A loop-borne tryptophan, with aromatic and acidic residues for company, is the most distinctive feature of this site on the Peptidase S12 Pab87-related C-terminal domain-containing protein from a Gammaproteobacteria bacterium. The binder is a 66-residue minibinder. Nothing here is measured: the structures are predictions, and every effect on binding is judged from how a model rates the interface.

Target: MEQELRAVAKLSAEQLSRFAGAYEMPEYETFNVRVVGDYLEMASGSFDPPMMVLPKGSTEFFSVDDGEIVTFDVEGEEVLGFEVWSLRAERVRQ

Starting design: RFMSHEEIEKILKEQGISSLEELLKKYPQVKTAEEFKKLLEEYGVDSSKINDRMVNFILKNFLKKQ

Co-folded model of the target and the binder:
Amino acid sequence: MEQELRAVAKLSAEQLSRFAGAYEMPEYETFNVRVVGDYLEMASGSFDPPMMVLPKGSTEFFSVDDGEIVTFDVEGEEVLGFEVWSLRAERVRQ
Amino acid sequence: RFMSHEEIEKILKEQGISSLEELLKKYPQVKTAEEFKKLLEEYGVDSSKINDRMVNFILKNFLKKQ
Repeated sequence: MEQELRAVAKLSAEQLSRFAGAYEMPEYETFNVRVVGDYLEMASGSFDPPMMVLPKGSTEFFSVDDGEIVTFDVEGEEVLGFEVWSLRAERVRQ
Repeated sequence: RFMSHEEIEKILKEQGISSLEELLKKYPQVKTAEEFKKLLEEYGVDSSKINDRMVNFILKNFLKKQ
């Protein structure tokens, strides 16, 4: 079994919790992001199983399955959205 | 073990296709993930390294835009 080593950042549960919530890609489905231990789970209604992402930096994550980079858009204390697969999702206000 | 979309697009760029979206525009008859995967194989992508989750999502998003 071979895996490329990736730099895994350590983020606290509080730091991870900032990213939890609902995100919407225009004219598509809502993504739900939630904290699971030391990582995030990302799912949409038709997206099963959820994608497990580990922190690569303070706002950058990578998928354990295929190495996809998920980049959250953060301004100050506010998380505005994320990008994956060259597509952008916007944070849904809760 | 799966390839990321960026790794797949690097292969496509070597074949003159700039993105997965451009590939799908070129082949509008492709409507299913299986057809999409076969097309990617024709462009030199190893099908065993294609993540079905990624392919399904990208295709579904593309078809909704049309």

Each mutant is compared with the baseline, the best design so far. The first baseline is the starting design, which the model cannot place reliably on the target.

## S4T and E14K

These replacements alter binder Ser4, in a loop, and Glu14, in helix 1, neither of which has dependable contacts. Predicted binding is essentially unchanged, and both are dropped. Thr4 lies against target Glu68, while Lys14 finds no lasting partner.

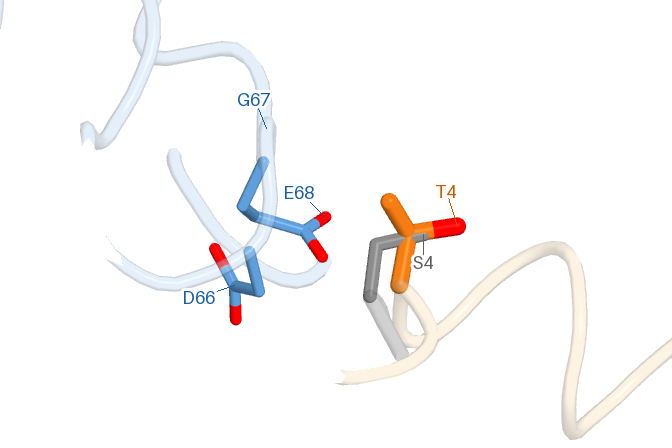
S4T near target Asp66, Gly67 and Glu68, with the old side chain gray, the new one orange and target residues blue. Each close-up shows one of several predicted models, with close polar atoms joined by dashes; the description keeps to bonds found in a majority of the models.

## R53W

Binder Arg53, in helix 4 and without assignable contacts, becomes tryptophan. Predicted binding holds level, so arginine stays. The ring meets target Phe31, Ala43, Ser44, Phe47, Met51 and Trp85, and why such broad burial brings no gain is unclear.

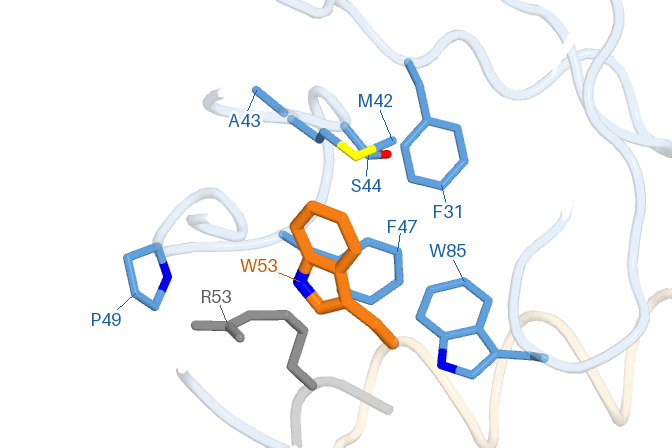
R53W among target Phe31, Ser44, Phe47 and Trp85.

## F2Y

F2Y adds a hydroxyl to binder Phe2, a loop residue with no established partner. The baseline stands, with similar predicted binding. Tyr2 touches target Asp66 and forms a backbone hydrogen bond with Asp65, which needs no hydroxyl.

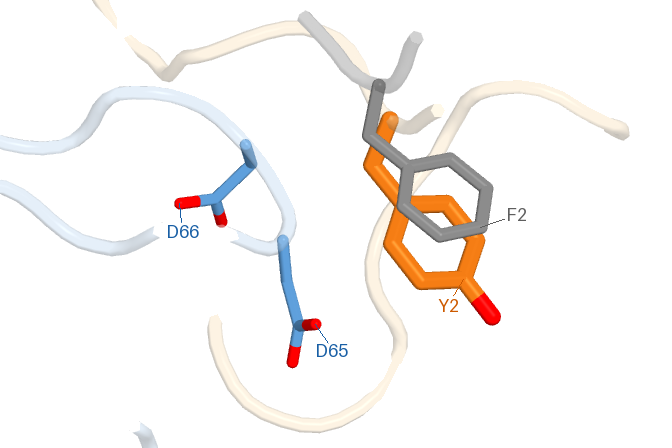
F2Y beside target Asp65 and Asp66.

## K65R

Arginine replaces binder Lys65 in helix 4, whose contacts are undefined. Predicted binding hardly moves, and lysine stays. The swap preserves the charge and leaves the pose uncertain.

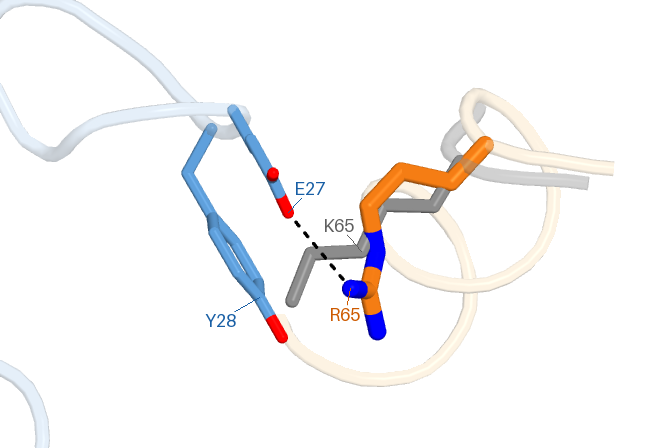
K65R near target Glu27 and Tyr28, with the old binder laid onto the new pose.

## R53F

Binder Arg53, still without known partners, becomes phenylalanine. This makes no real difference to predicted binding and is set aside. The model cannot settle on a placement, so there are no contacts to interpret.

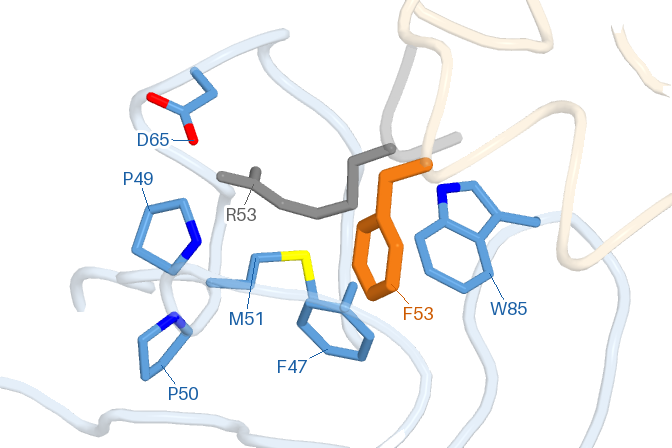
R53F near target Phe47, Met51, Asp65 and Trp85.

## N61I

Isoleucine replaces binder Asn61, a helix 4 residue with no defined contacts. Predicted binding is stronger, and this mutant becomes the baseline. Ile61 rests against target Tyr28 and Glu29 in what is now a credible pose, perhaps because a nonpolar side chain against the tyrosine ring helps seat the helix.

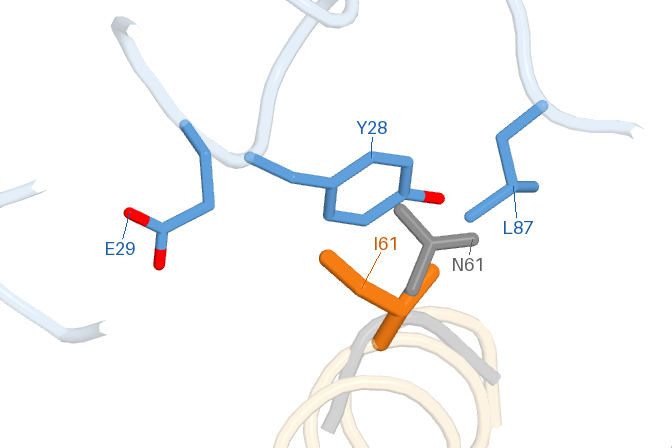
N61I near target Tyr28, Glu29 and Leu87.

## K60V

Binder Lys60, in helix 4, lies against target Ser46 and hydrogen bonds to it. With valine there, predicted binding is much weaker, and lysine stays. The pose becomes unreliable. Valine probably lacks the reach and polar tip to engage the serine, and its branched shape suits a helix less well.

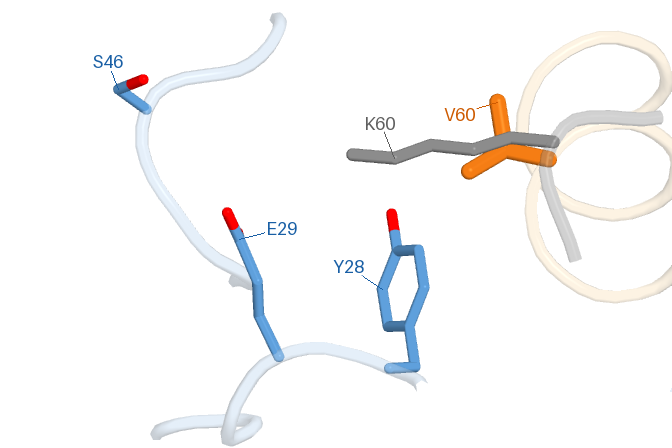
K60V near target Tyr28, Glu29 and Ser46.

## S4D and K13R

Binder Ser4 touches target Glu68 and shares a backbone hydrogen bond with Asp66, while binder Lys13, in helix 1, has no lasting contact. Replacing them with aspartate and arginine strengthens predicted binding, and both are carried forward.

The pose shifts. Asp4 meets target Trp85 and Ser86, hydrogen bonding to the serine, and Arg13 stays clear. Binder His5 gains a backbone hydrogen bond with Trp85 and contact with Leu87, while binder Arg1 and Phe2 leave target Asp65 and Asp66, Phe2 moving to Glu68. The N-terminus may be better anchored here, but neither replacement is tested alone.

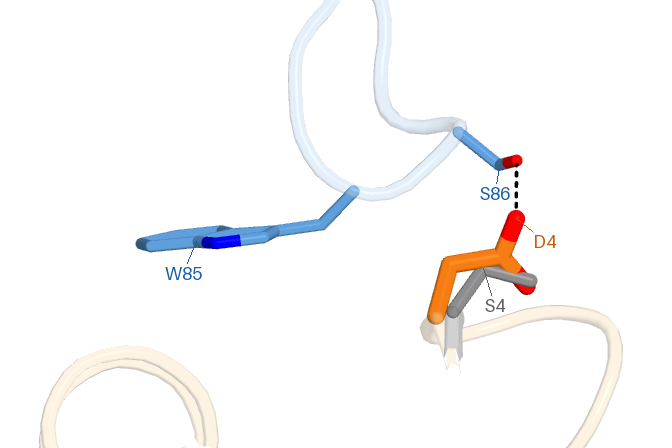
S4D beside target Trp85 and Ser86, with the old binder laid onto the new pose.

## N56D

Binder Asn56, in helix 4, only grazes target Ser46 before becoming aspartate. Predicted binding weakens sharply, and the mutant is discarded. Asp56 holds no contact, and the pose shifts, taking binder Asp4 from target Trp85 and Ser86 to the like-charged Glu68. Repulsion between Asp56 and nearby target Asp48 is a possible cause.

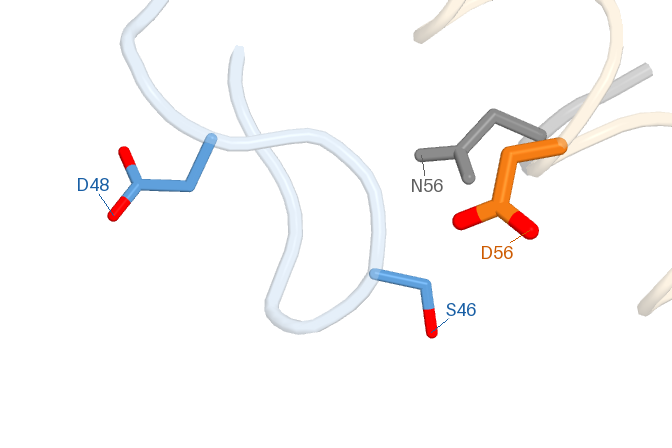
N56D near target Ser46 and Asp48.

## I61Y

Tyrosine replaces binder Ile61, which leans on target Tyr28 and Glu29. The result is far weaker predicted binding, so the baseline holds. Tyr61 keeps those neighbors, adds Glu27 and hydrogen bonds to the backbone of Glu27 and Tyr28. However, binder Lys64 and Lys65 lose their hydrogen bonds to target Ser46 and the Glu27 backbone, suggesting that the ring displaces the end of the helix.

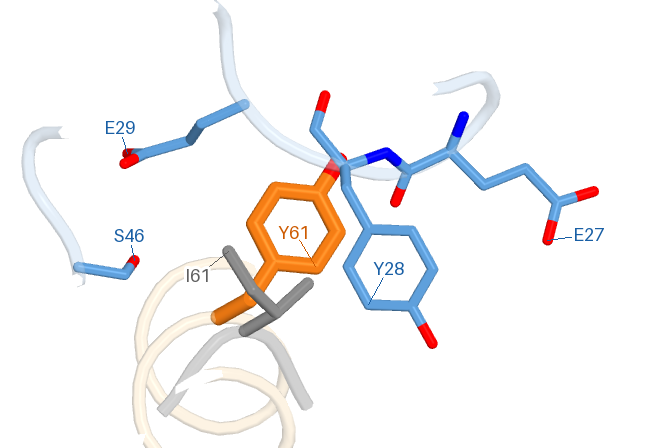
I61Y among target Glu27, Tyr28, Glu29 and Ser46.

## I61W

The same Ile61, against target Tyr28 and Glu29, becomes tryptophan. Predicted binding is again much weaker, and the replacement is dropped. Trp61 touches target Pro26 and Tyr28, but binder Lys64 loses its bond to Ser46, and binder Phe2 and Asn51 lose their packing against Glu68. Bulk here seems to disturb even distant contacts.

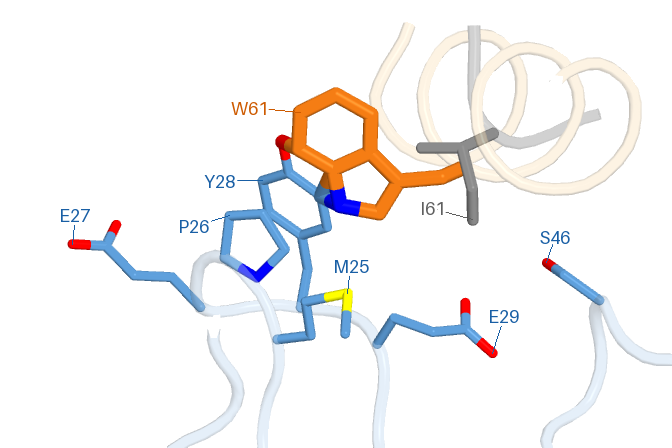
I61W near target Pro26, Tyr28 and Glu29.

## N51D and R53H

Binder Asn51, in a loop, hydrogen bonds to target Asp66 and Glu68. Binder Arg53 lies along target Phe47, Met51 and Trp85, bonds to the Pro49 backbone and forms a salt bridge with Asp65. With aspartate and histidine in their places, predicted binding falls steeply, and neither is kept. No trustworthy pose remains. Asp51 would face other acids, and histidine lacks arginine's reach and dependable charge, so either or both could be responsible.

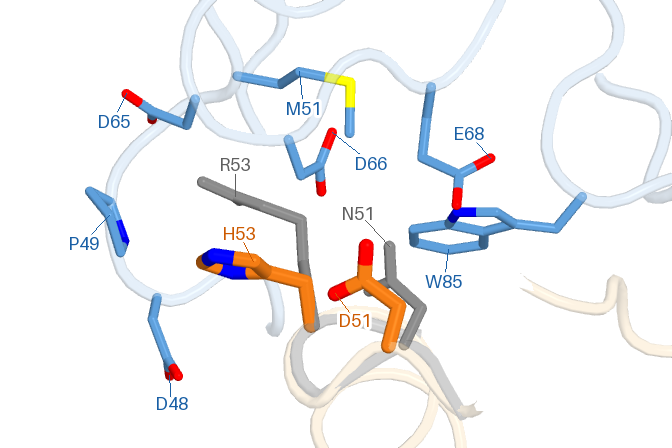
R53H and N51D near target Asp65, Asp66, Glu68 and Trp85, with the mutant laid onto the earlier design's pose.

## I61N

Binder Ile61, still beside target Tyr28 and Glu29, returns to asparagine. Stronger predicted binding makes this the baseline. Asn61 keeps both neighbors and adds a hydrogen bond to Glu29, while binder Ile58 now reaches Tyr28. The reverse replacement also helped, but before S4D and K13R, so the preference apparently depends on the rest of the binder.

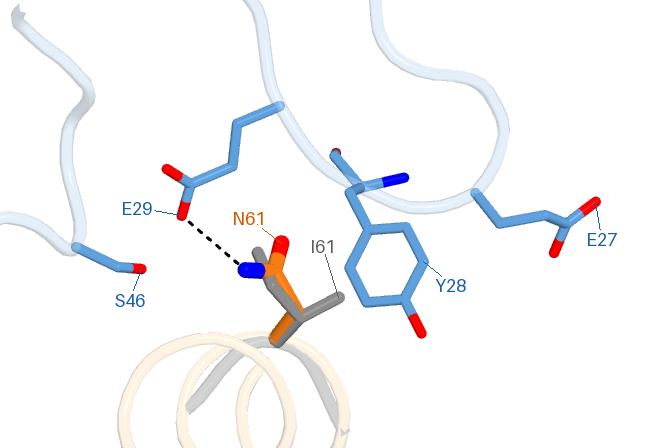
I61N near target Glu27, Tyr28 and Glu29.

## E14K

Binder Glu14, which has no persistent target contact, becomes lysine, this time alone. Predicted binding stays about the same, as does the baseline. Lys14 is probably too remote for the charge reversal to matter.

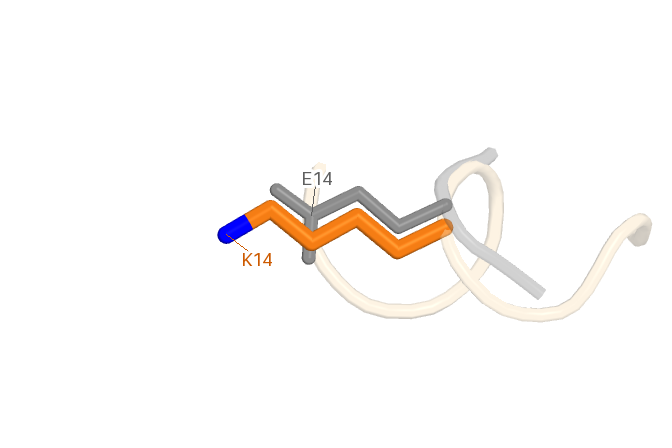
E14K, with no target residue close enough to draw.

## I58F

Phenylalanine replaces binder Ile58, which touches target Tyr28 from helix 4. Predicted binding is weaker, so isoleucine remains. Phe58 reaches target Leu87 as well as Tyr28, and binder Phe2 gains Asp66, but binder His5 loses its backbone pairing with Trp85. The ring may crowd the spot where helix 1 docks.

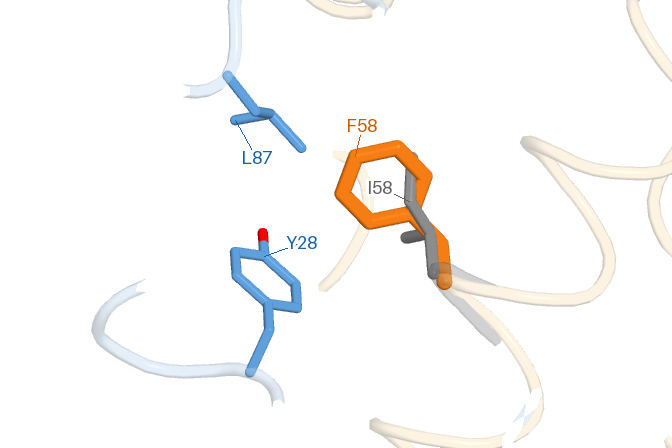
I58F beside target Tyr28 and Leu87.

## F62H

Binder Phe62, in helix 4 but without a regular target partner, becomes histidine. Little changes in predicted binding, and phenylalanine stays. His62 is equally uninvolved, which likely explains the tolerance.

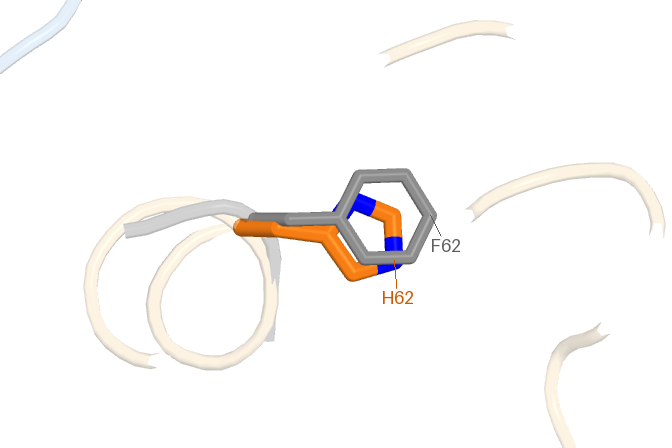
F62H, with no target residue within drawing range.

## E21D

E21D shortens binder Glu21, which sits in helix 2 away from the interface. Predicted binding is comparable, and the baseline is retained. Asp21 keeps the charge and likewise contacts nothing on the target.

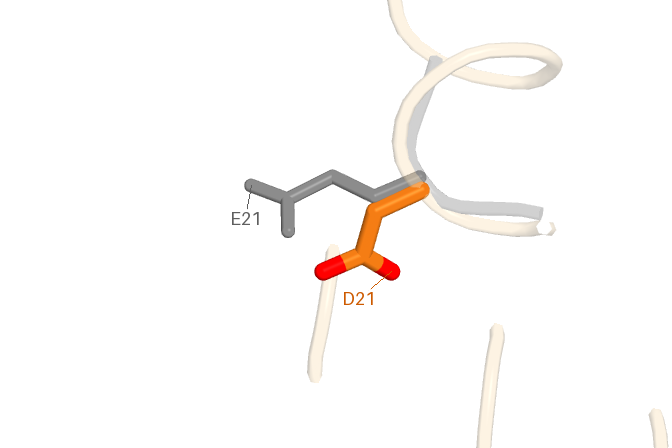
E21D, with no target residue near enough to show.

## H5V

Valine replaces binder His5, which touches target Ser86 and Leu87 from helix 1 and bonds to the Trp85 backbone through both main chain and side chain. Predicted binding grows stronger, and the mutant is kept. Val5 retains only the backbone pairing and the Leu87 contact. A compact hydrophobic group plausibly suits the leucine better than histidine's polar ring.

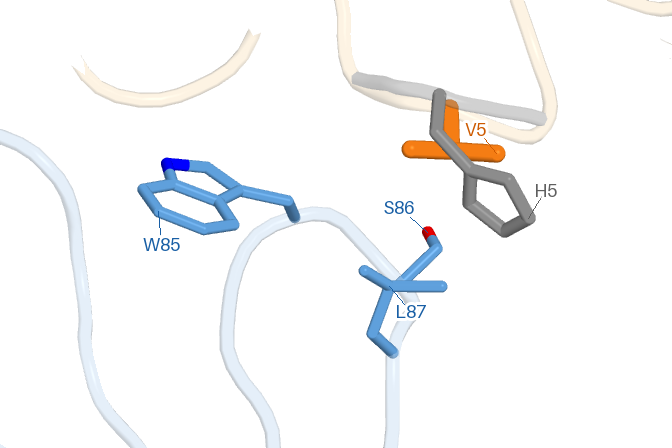
H5V beside target Trp85, Ser86 and Leu87.

## The resulting design

The best design carries S4D, H5V and K13R. Its interface is confidently modelled, and its predicted binding is far stronger than that of the start.

Final design: RFMDVEEIEKILREQGISSLEELLKKYPQVKTAEEFKKLLEEYGVDSSKINDRMVNFILKNFLKKQ

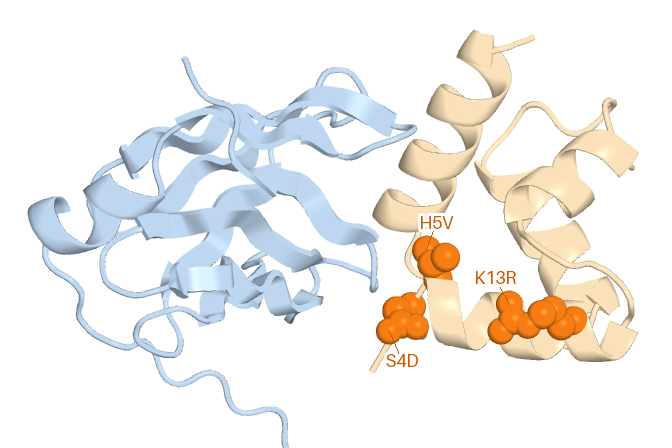
The whole final complex, with the target pale blue, the binder pale orange and side chains that differ from the start as orange spheres.

## What the target wants

The predictions favor a helix presenting hydrophobic groups to the target's aromatic patch. Binder Phe57 is central, touching target Met25, Tyr28, Glu29, Phe31, Ser46, Phe47 and Trp85, and binder Met54 also meets Trp85, though neither position is varied. Beside target Tyr28, isoleucine is preferred to phenylalanine at binder position 58.

Around that patch, they favor hydrogen bond donors and positive charge. Binder Asn51 serves target Asp66 and Glu68, Arg53 pairs with Asp65, and Lys60 reaches Ser46. Binder Asn61 and Lys64 engage target Glu29, and Lys65 pairs with Glu27. At the binder's N-terminus, the favored arrangement has Phe2 on target Glu68, Asp4 bonded to Ser86, and a small hydrophobic residue at position 5 against Leu87, its backbone paired with Trp85.

The predictions argue against aromatic rings at binder positions 58 and 61, aspartate at 56, valine at 60, and N51D combined with R53H. Position 61 suits a modest side chain whose best polarity depends on context, while the replacements tried at 14, 21 and 62 offer no predicted gain.